Redesigning a Minibinder for a BamE Domain-Containing Protein

The target is an outer membrane protein assembly factor BamE domain-containing protein from Azohydromonas.

Target sequence: MANPSRWGAALGGAAIALAALVGCDAARVARLQVGVSTEADVRREFGEPASVVDEPDGARTFEYPRQPEGQENWFITLGPDGRLREIRQVLTPVHFARIVPGMDKAEVRRTLGRPAAARTFALQPDEVWEWRYADGGQALMFSVSFDADGRVRSTASGNDPRYERGGPSTQ

Starting binder sequence: NKKIKTLKKIIKTLKKRIKTLKKIIKIFKKNMGGSKADQQILNSLYGKLYMNLGEYDEAIALLKEEEEAAAQ

This is the structural model for those sequences.
């Protein structure tokens, strides 16, 4: 038991680490090739999309949200020829900068994907959407508020309270 | 009930603070320019408003729970 268990434990540990690396989204992206990979390849790597949007040029965009538990939302676009055109992680400062006052909810939804949470208020007809993301290894939260007409009123970035370090865990 | 009285005082204070924040935002919007710095200030003011709106809703929920418990 001791010798086979020690050899088995060492091999088991390495195999678990390799399986975790293979199963992360970065590894899935690395196994796909723009201009070559097909819808079948995308579905094999990322699974069934949460939604599919038909594009005006005959392309299709697959949404793979990792909210609320994760820090990513993926959009994968297949061209009209059925080949991978683009893979985007949309929860980044570049994409957040596209969110400006006056945009409607549909435009924000198309830009950033499914939010982690939506909040409404008894005393104000505003609504706030929140996304969890990472930047430079820091866990962050991006928020967009909408007025009563569903138009963007404000945006904000801050620490994700789930992952604050150096202080007590928030609940 | 002491808990109920305390919650009602908190709710009243939050309503007053929310009303003041809405007034400040209205005044700031009338006087702001088009700069990114002005927009960042406006975003911060709305952040404070939404924080207080959330606290109000939580206090209302707690008050209802305490009132239901007292009624049983």
């Amino acid at each position: 038991m001791a010798n086979p268990s020690r050899w088995g434990a060492a091999l088991g540990g390495a195999a678990i680490a390799l399986a975790a690396l293979v199963g992360c989204d970065a590894a899935r992206v690395a196994r796909l090739q723009v201009g070559v990979s097909t819808e079948a390849d995308v579905r094999r790597e990322f699974g069934e999309p949460a939604s599919v949007v038909d594009e005006p040029d005959g392309a299709r965009t697959f949404e793979y949200p990792r909210q609320p538990e994760g820090q990513e939302n993926w959009f994968i676009t297949l061209g009209p020829d059925g080949r991978l055109r683009e893979i985007r992680q949309v929860l980044t400062p570049v994409h957040f900068a596209r969110i400006v006052p006056g945009m409607d909810k549909a435009e924000v939804r198309r830009t950033l994907g499914r939010p982690a949470a939506a909040r409404t208020f008894a005393l104000q007809p505003d609504e706030v959407w929140e996304w969890r993301y990472a930047d430079g290894g820091q866990a962050l939260m991006f928020s967009v508020s909408f007025d009563a007409d569903g138009r963007v009123r404000s945006t904000a970035s801050g620490n994700d309270p789930r992952y604050e370090r150096g202080g007590p865990s928030t609940q | 009930n002491k808990k109920i009285k305390t919650l009602k005082k908190i709710i009243k204070t939050l309503k007053k603070r929310i009303k003041t924040l809405k007034k400040i935002i209205k005044i700031f919007k009338k006087n702001m320019g088009g700069s990114k710095a002005d927009q960042q200030i406006l975003n911060s003011l709305y952040g404070k408003l939404y924080m207080n709106l959330g606290e109000y809703d939580e206090a209302i929920a707690l008050l209802k729970e305490e009132e239901e418990a007292a009624a049983q």

Every structure and every binding result described here was computed, not measured in a laboratory.

1. Next to the running best, here the starting design, the N43E, M51F, L53Q, E58K variant was predicted to bind the target far worse. All four positions lie on the binder's helix 2. In the running best, N43 packed against the target's S154 and T155 and hydrogen-bonded to the backbone of T155, while L53 packed against the target's F121, L123 and Q124. M51 and E58 had no steady target contact. The variant had no trustworthy modelled placement, so its new contacts are unknown. Replacing greasy L53 with polar glutamine may have hurt, but the four mutations were never separated. The starting design remained the running best.

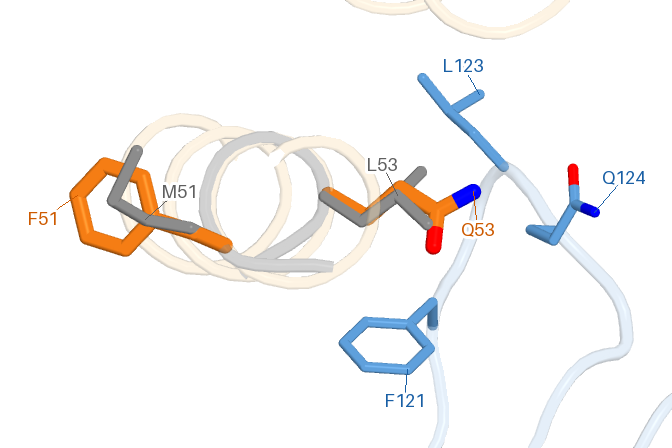
Close-up of L53Q and M51F laid onto the earlier design's pose, with the old side chains in gray, the new ones in orange and the target's F121, L123 and Q124 in blue. Only one of the repeated predictions is pictured each time, with dashes for its possible hydrogen bonds; a bond that most other predictions lack is treated as absent in the text.

2. Y46I vs. the running best (predicted binding): a large advantage to the running best. Y46 sits on the binder's helix 2, where its aromatic ring packed against the target's R153 and S154. Isoleucine is greasy but smaller and has no ring, and the model could not place this variant reliably. Since this was the only mutation, the predicted loss traces to position 46. A likely reason is the missing aromatic ring. Y46 stayed.

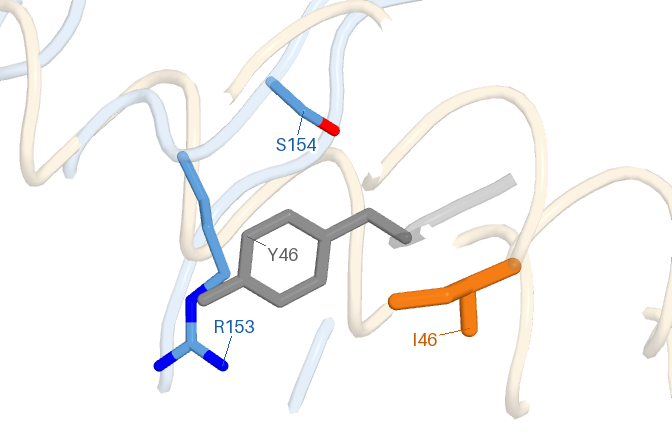
Close-up of Y46I laid onto the earlier design's pose, with the target's R153 and S154.

3. So here's the deal with the Y46Q variant: it was predicted to bind the target far worse than the running best. The starting contacts were the same, with the binder's Y46 resting on the target's R153 and S154. Glutamine offers a polar side chain in place of the ring, and again no dependable pose emerged. Polarity alone apparently could not stand in for the aromatic surface. The running best kept its tyrosine.

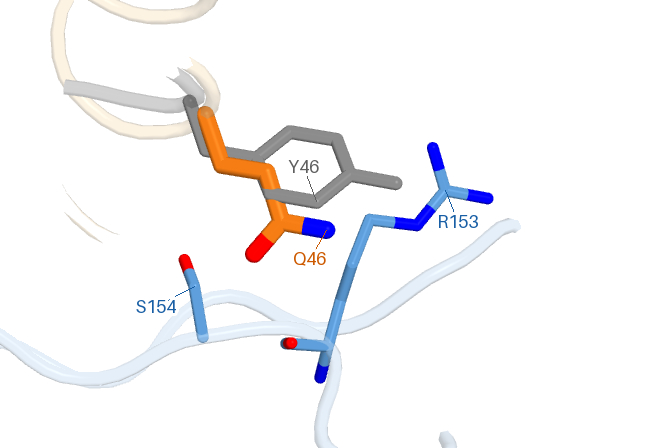
Close-up of Y46Q laid onto the earlier design's pose, with the target's R153 and S154.

4. Next to the running best, the Y46E variant was predicted to bind the target far worse. Glutamate is negatively charged and the neighboring target residue R153 is positively charged, so on paper the two might attract. The model nevertheless gave no reliable placement in which to see such a pairing. The inference is that opposite charge did not make up for losing the tyrosine's ring against the target's R153 and S154. The mutation was not carried forward.

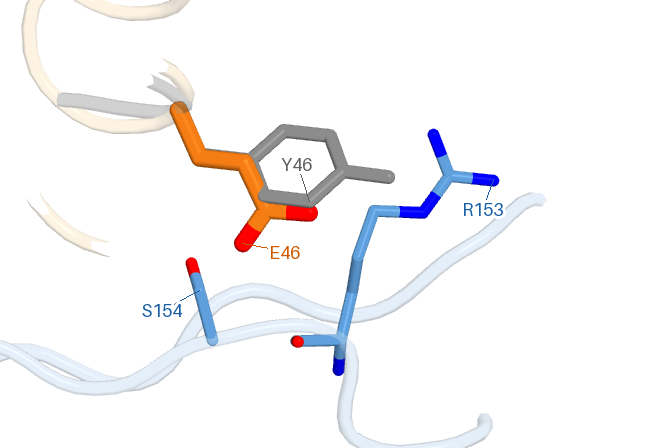
Close-up of Y46E laid onto the earlier design's pose, with the target's R153 and S154.

5. Y46G, L53H, G54F, Y56L vs. the running best (predicted binding): a plain advantage to the running best. All four positions are on the binder's helix 2. Before the change, Y46 packed on the target's R153 and S154, L53 on its F121, L123 and Q124, and Y56 on its L123, while G54 made only slight contact with R119 and F121. Afterward, the modelled pose was too uncertain to read. Glycine removes the whole side chain at position 46, which probably contributed, but the group cannot be divided into individual effects. The starting design still led.

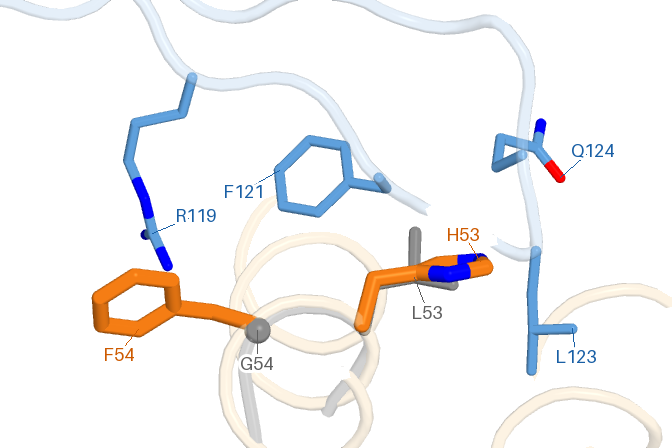
Close-up of G54F and L53H laid onto the earlier design's pose, with the target's R119, F121, L123 and Q124.

6. So here's the deal with the K22Y, Q39R, Y56M, D57W variant: it was predicted to bind the target far worse than the running best. K22, on the binder's helix 1, had hydrogen-bonded to the target's Q124 and to the backbone of its L123. On helix 2, Q39 lightly touched the target's P101 and R153, Y56 packed on its L123, and D57 hydrogen-bonded to the backbone of its A122. The variant's own contacts could not be modelled with confidence. Q39R would add a positive charge near the target's R153, a possible source of repulsion, though no single mutation can be blamed. None was kept.

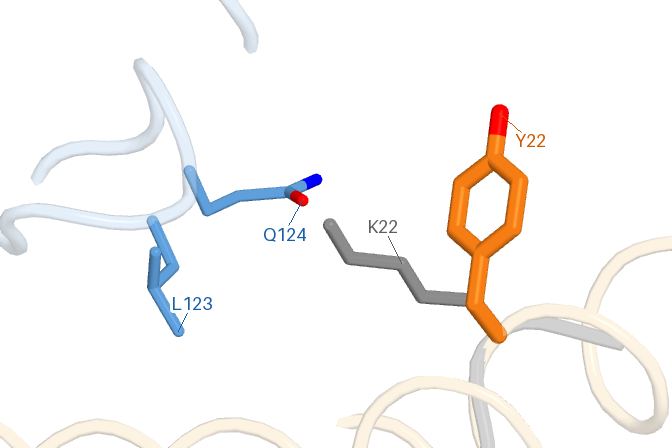
Close-up of K22Y laid onto the earlier design's pose, with the target's L123 and Q124.

7. Next to the running best, the Y46L variant was predicted to bind the target far worse. Leucine, like isoleucine, is greasy and lacks a ring. Where the binder's Y46 had packed on the target's R153 and S154, the model found no settled arrangement for the replacement. This fits the idea that a greasy side chain is not enough here and that aromatic character matters. The running best was unchanged.

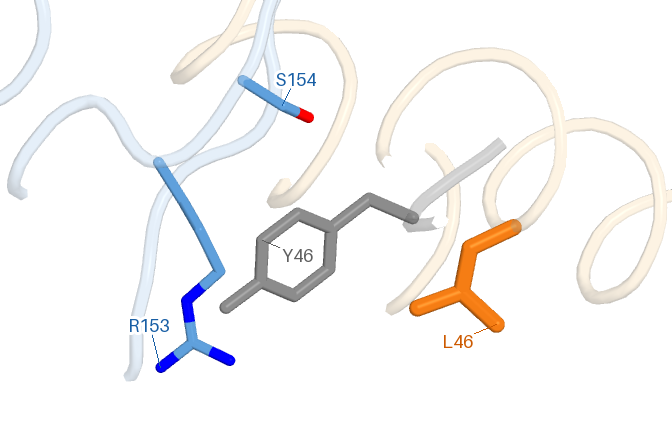
Close-up of Y46L laid onto the earlier design's pose, with the target's R153 and S154.

8. N43S, Y46D, G54W, D57H vs. the running best (predicted binding): a large advantage to the running best. These helix 2 mutations replaced three side chains with clear roles: N43, against the target's S154 and T155; Y46, against its R153 and S154; and D57, hydrogen-bonded to the backbone of its A122. G54 had only grazed the target's R119 and F121. No credible pose was available for the variant. Losing the ring at position 46 is a plausible part of the problem, but the shares of the other three remain unknown. The starting design was retained.

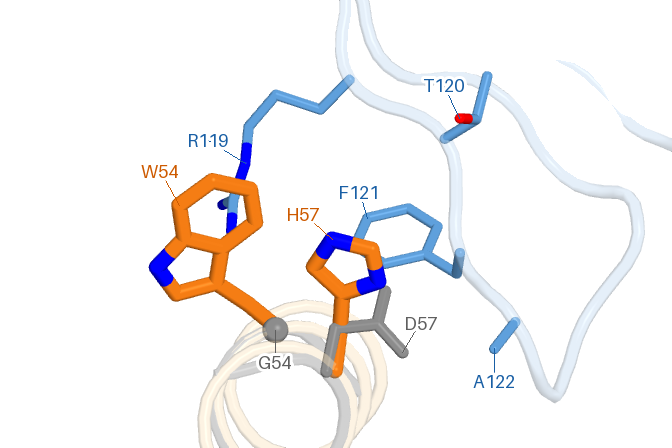
Close-up of G54W and D57H laid onto the earlier design's pose, with the target's R119, T120, F121 and A122.

9. So here's the deal with the I27E, G47D, G54S, I60M variant: it was predicted to bind the target far better than the running best. On helix 2, G47 had no steady contact, but D47 packed on the target's A156. G54 had only brushed the target's R119 and F121, whereas S54 hydrogen-bonded to R119. D57, itself unchanged, also gained packing on the target's A122. I27 on helix 1 and I60 on helix 2 touched nothing steadily before or after mutation. The new contacts may explain part of the predicted gain, but the four mutations were not tested apart. All four were carried forward in the new running best.

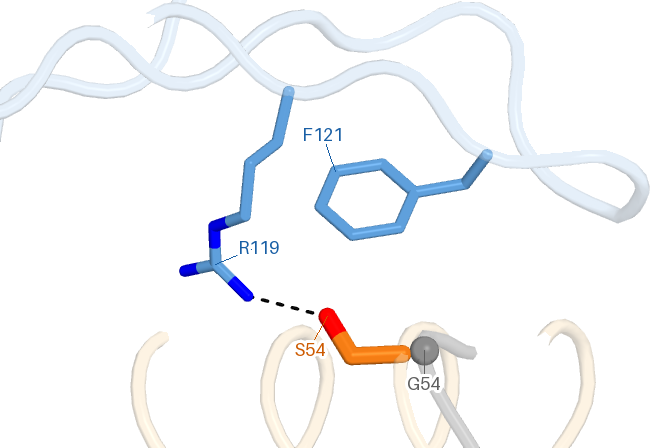
Close-up of G54S, with the target's R119 and F121.

10. Next to the running best, the D57P variant was predicted to bind the target far worse. In the improved design, the binder's D57 hydrogen-bonded to the backbone of the target's A122 and packed on that residue. The variant had no dependable modelled pose. Proline's side chain cannot form the hydrogen bond that aspartate's did, which is a probable reason for the loss. Proline also tends to disturb helices, so this mutation alone could not settle the cause. D57 stayed.

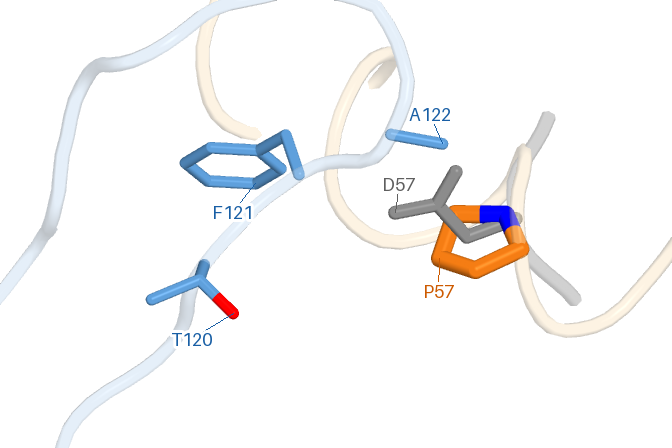
Close-up of D57P laid onto the earlier design's pose, with the target's T120, F121 and A122.

11. K22R vs. the running best (predicted binding): a tie. K22 on the binder's helix 1 hydrogen-bonded to the target's Q124 and to the backbone of its L123, and R22 made the same hydrogen bonds. Lysine and arginine are both long and positively charged, which probably explains why the exchange was neutral. With no predicted gain, the running best kept K22.

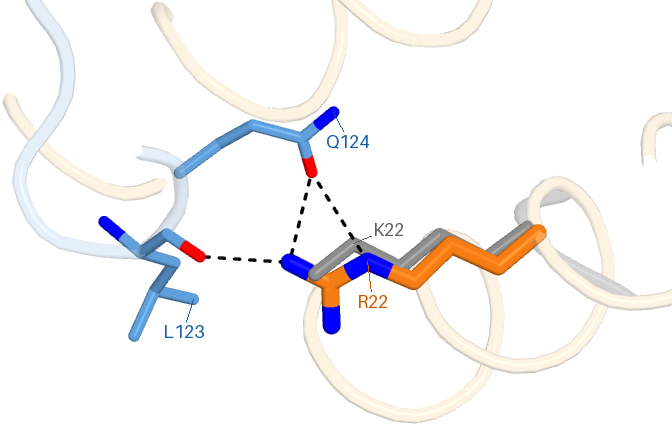
Close-up of K22R, with the target's L123 and Q124.

12. So here's the deal with the L62K variant: it was predicted to bind the target better than the running best. Position 62 is on the binder's helix 2, and neither leucine nor lysine made steady contact with the target there. The one recorded shift elsewhere was a loss, as D57 no longer packed on the target's A122, though its hydrogen bond to that residue's backbone remained. The contacts therefore do not explain the predicted improvement. L62K was carried forward, joining the four earlier mutations.

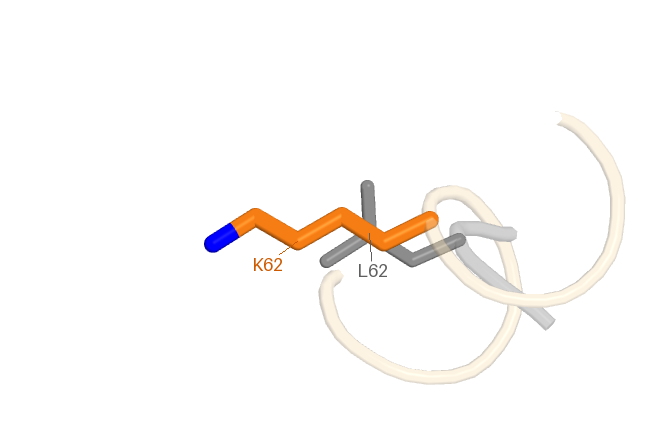
Close-up of L62K, where no target residue lies close enough to be drawn.

13. Next to the running best, the N43L variant was predicted to bind the target worse. The binder's N43, on helix 2, packed on the target's S154 and T155 and hydrogen-bonded to the backbone of T155. L43 packed only on S154, and D47 lost its packing on the target's A156. Leucine's side chain cannot form hydrogen bonds, so the missing bond is a likely contributor. N43 was kept.

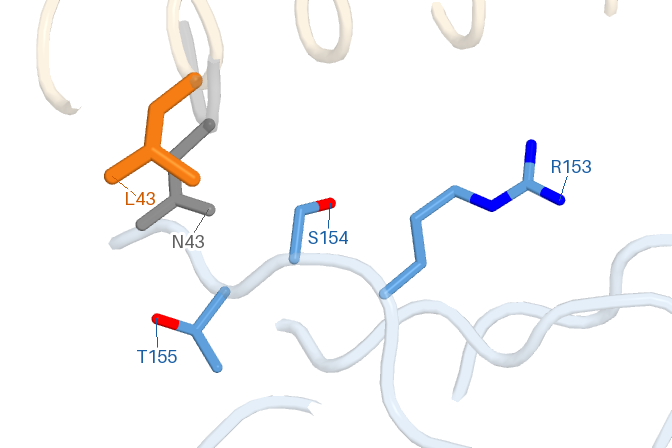
Close-up of N43L, with the target's R153, S154 and T155.

14. Y46W vs. the running best (predicted binding): a tie. W46 packed on the target's R153 and S154, just as Y46 had. Unlike the isoleucine, leucine, glutamine and glutamate tried alone here, tryptophan is aromatic, which probably explains why it was tolerated. The hydrogen bond from N43 to the backbone of the target's T155 disappeared, yet the overall prediction held level. Y46 remained in the running best.

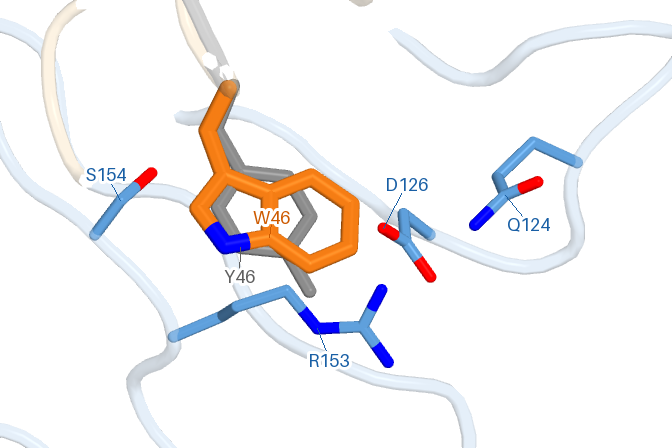
Close-up of Y46W, with the target's Q124, D126, R153 and S154.

15. So here's the deal with the D57V variant: it was predicted to bind the target far worse than the running best. D57 had been hydrogen-bonded to the backbone of the target's A122, and the model offered no reliable pose for its replacement. Valine, like proline, has no side chain able to form that bond. Its loss is thus an explanation that fits both single mutations. The running best again kept D57.

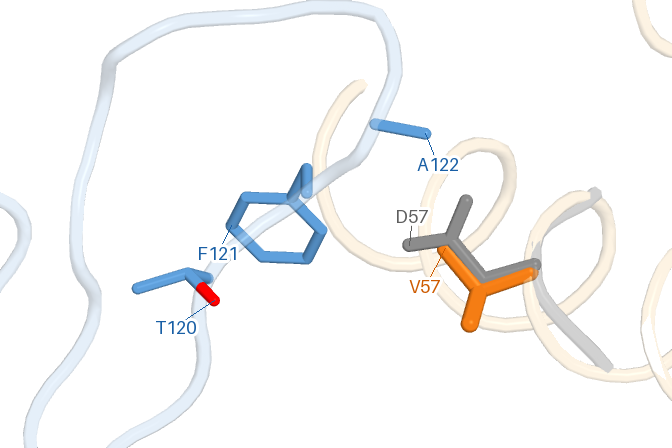
Close-up of D57V laid onto the earlier design's pose, with the target's T120, F121 and A122.

The overall best was the design carrying I27E, G47D, G54S, I60M and L62K, predicted to bind far better than the starting design.

Final binder sequence: NKKIKTLKKIIKTLKKRIKTLKKIIKEFKKNMGGSKADQQILNSLYDKLYMNLSEYDEAMAKLKEEEEAAAQ

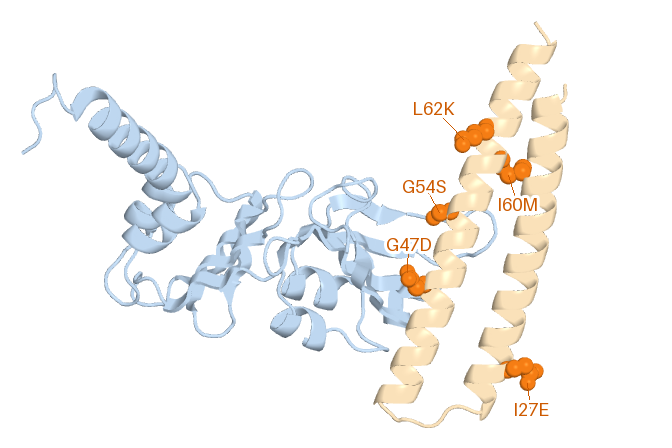
The whole final complex, with the target in pale blue, the binder in pale orange and the side chains that differ from the start as orange spheres.

What this target wants from a binder, as far as these predictions go, is a helix 2 that combines aromatic, greasy and polar side chains, supported by a positive charge on helix 1. The clearest lesson is at position 46, facing the target's R153 and S154: the predictions favor an aromatic side chain, with tyrosine and tryptophan about equal, and disfavor isoleucine, leucine, glutamine and glutamate. At position 57, they favor aspartate, which can hydrogen-bond to the backbone of the target's A122; proline and valine are best avoided. Position 43 suits asparagine better than leucine, and position 22 accepts either lysine or arginine.

Other lessons are softer. L53 and Y56 pack on the target's loop around L123, and keeping them looks prudent, but their replacements were only tried in groups. Y50 was never changed; it packs on the target's F121, D126, V128 and S145 and hydrogen-bonds to D126 and S145, so it too seems worth keeping. D47 and S54 gained contacts within a successful group, while phenylalanine and tryptophan at position 54 appeared only in groups that fared poorly. Finally, L62K is a reminder that a mutation can be predicted to help without touching the target, for reasons the contacts do not reveal.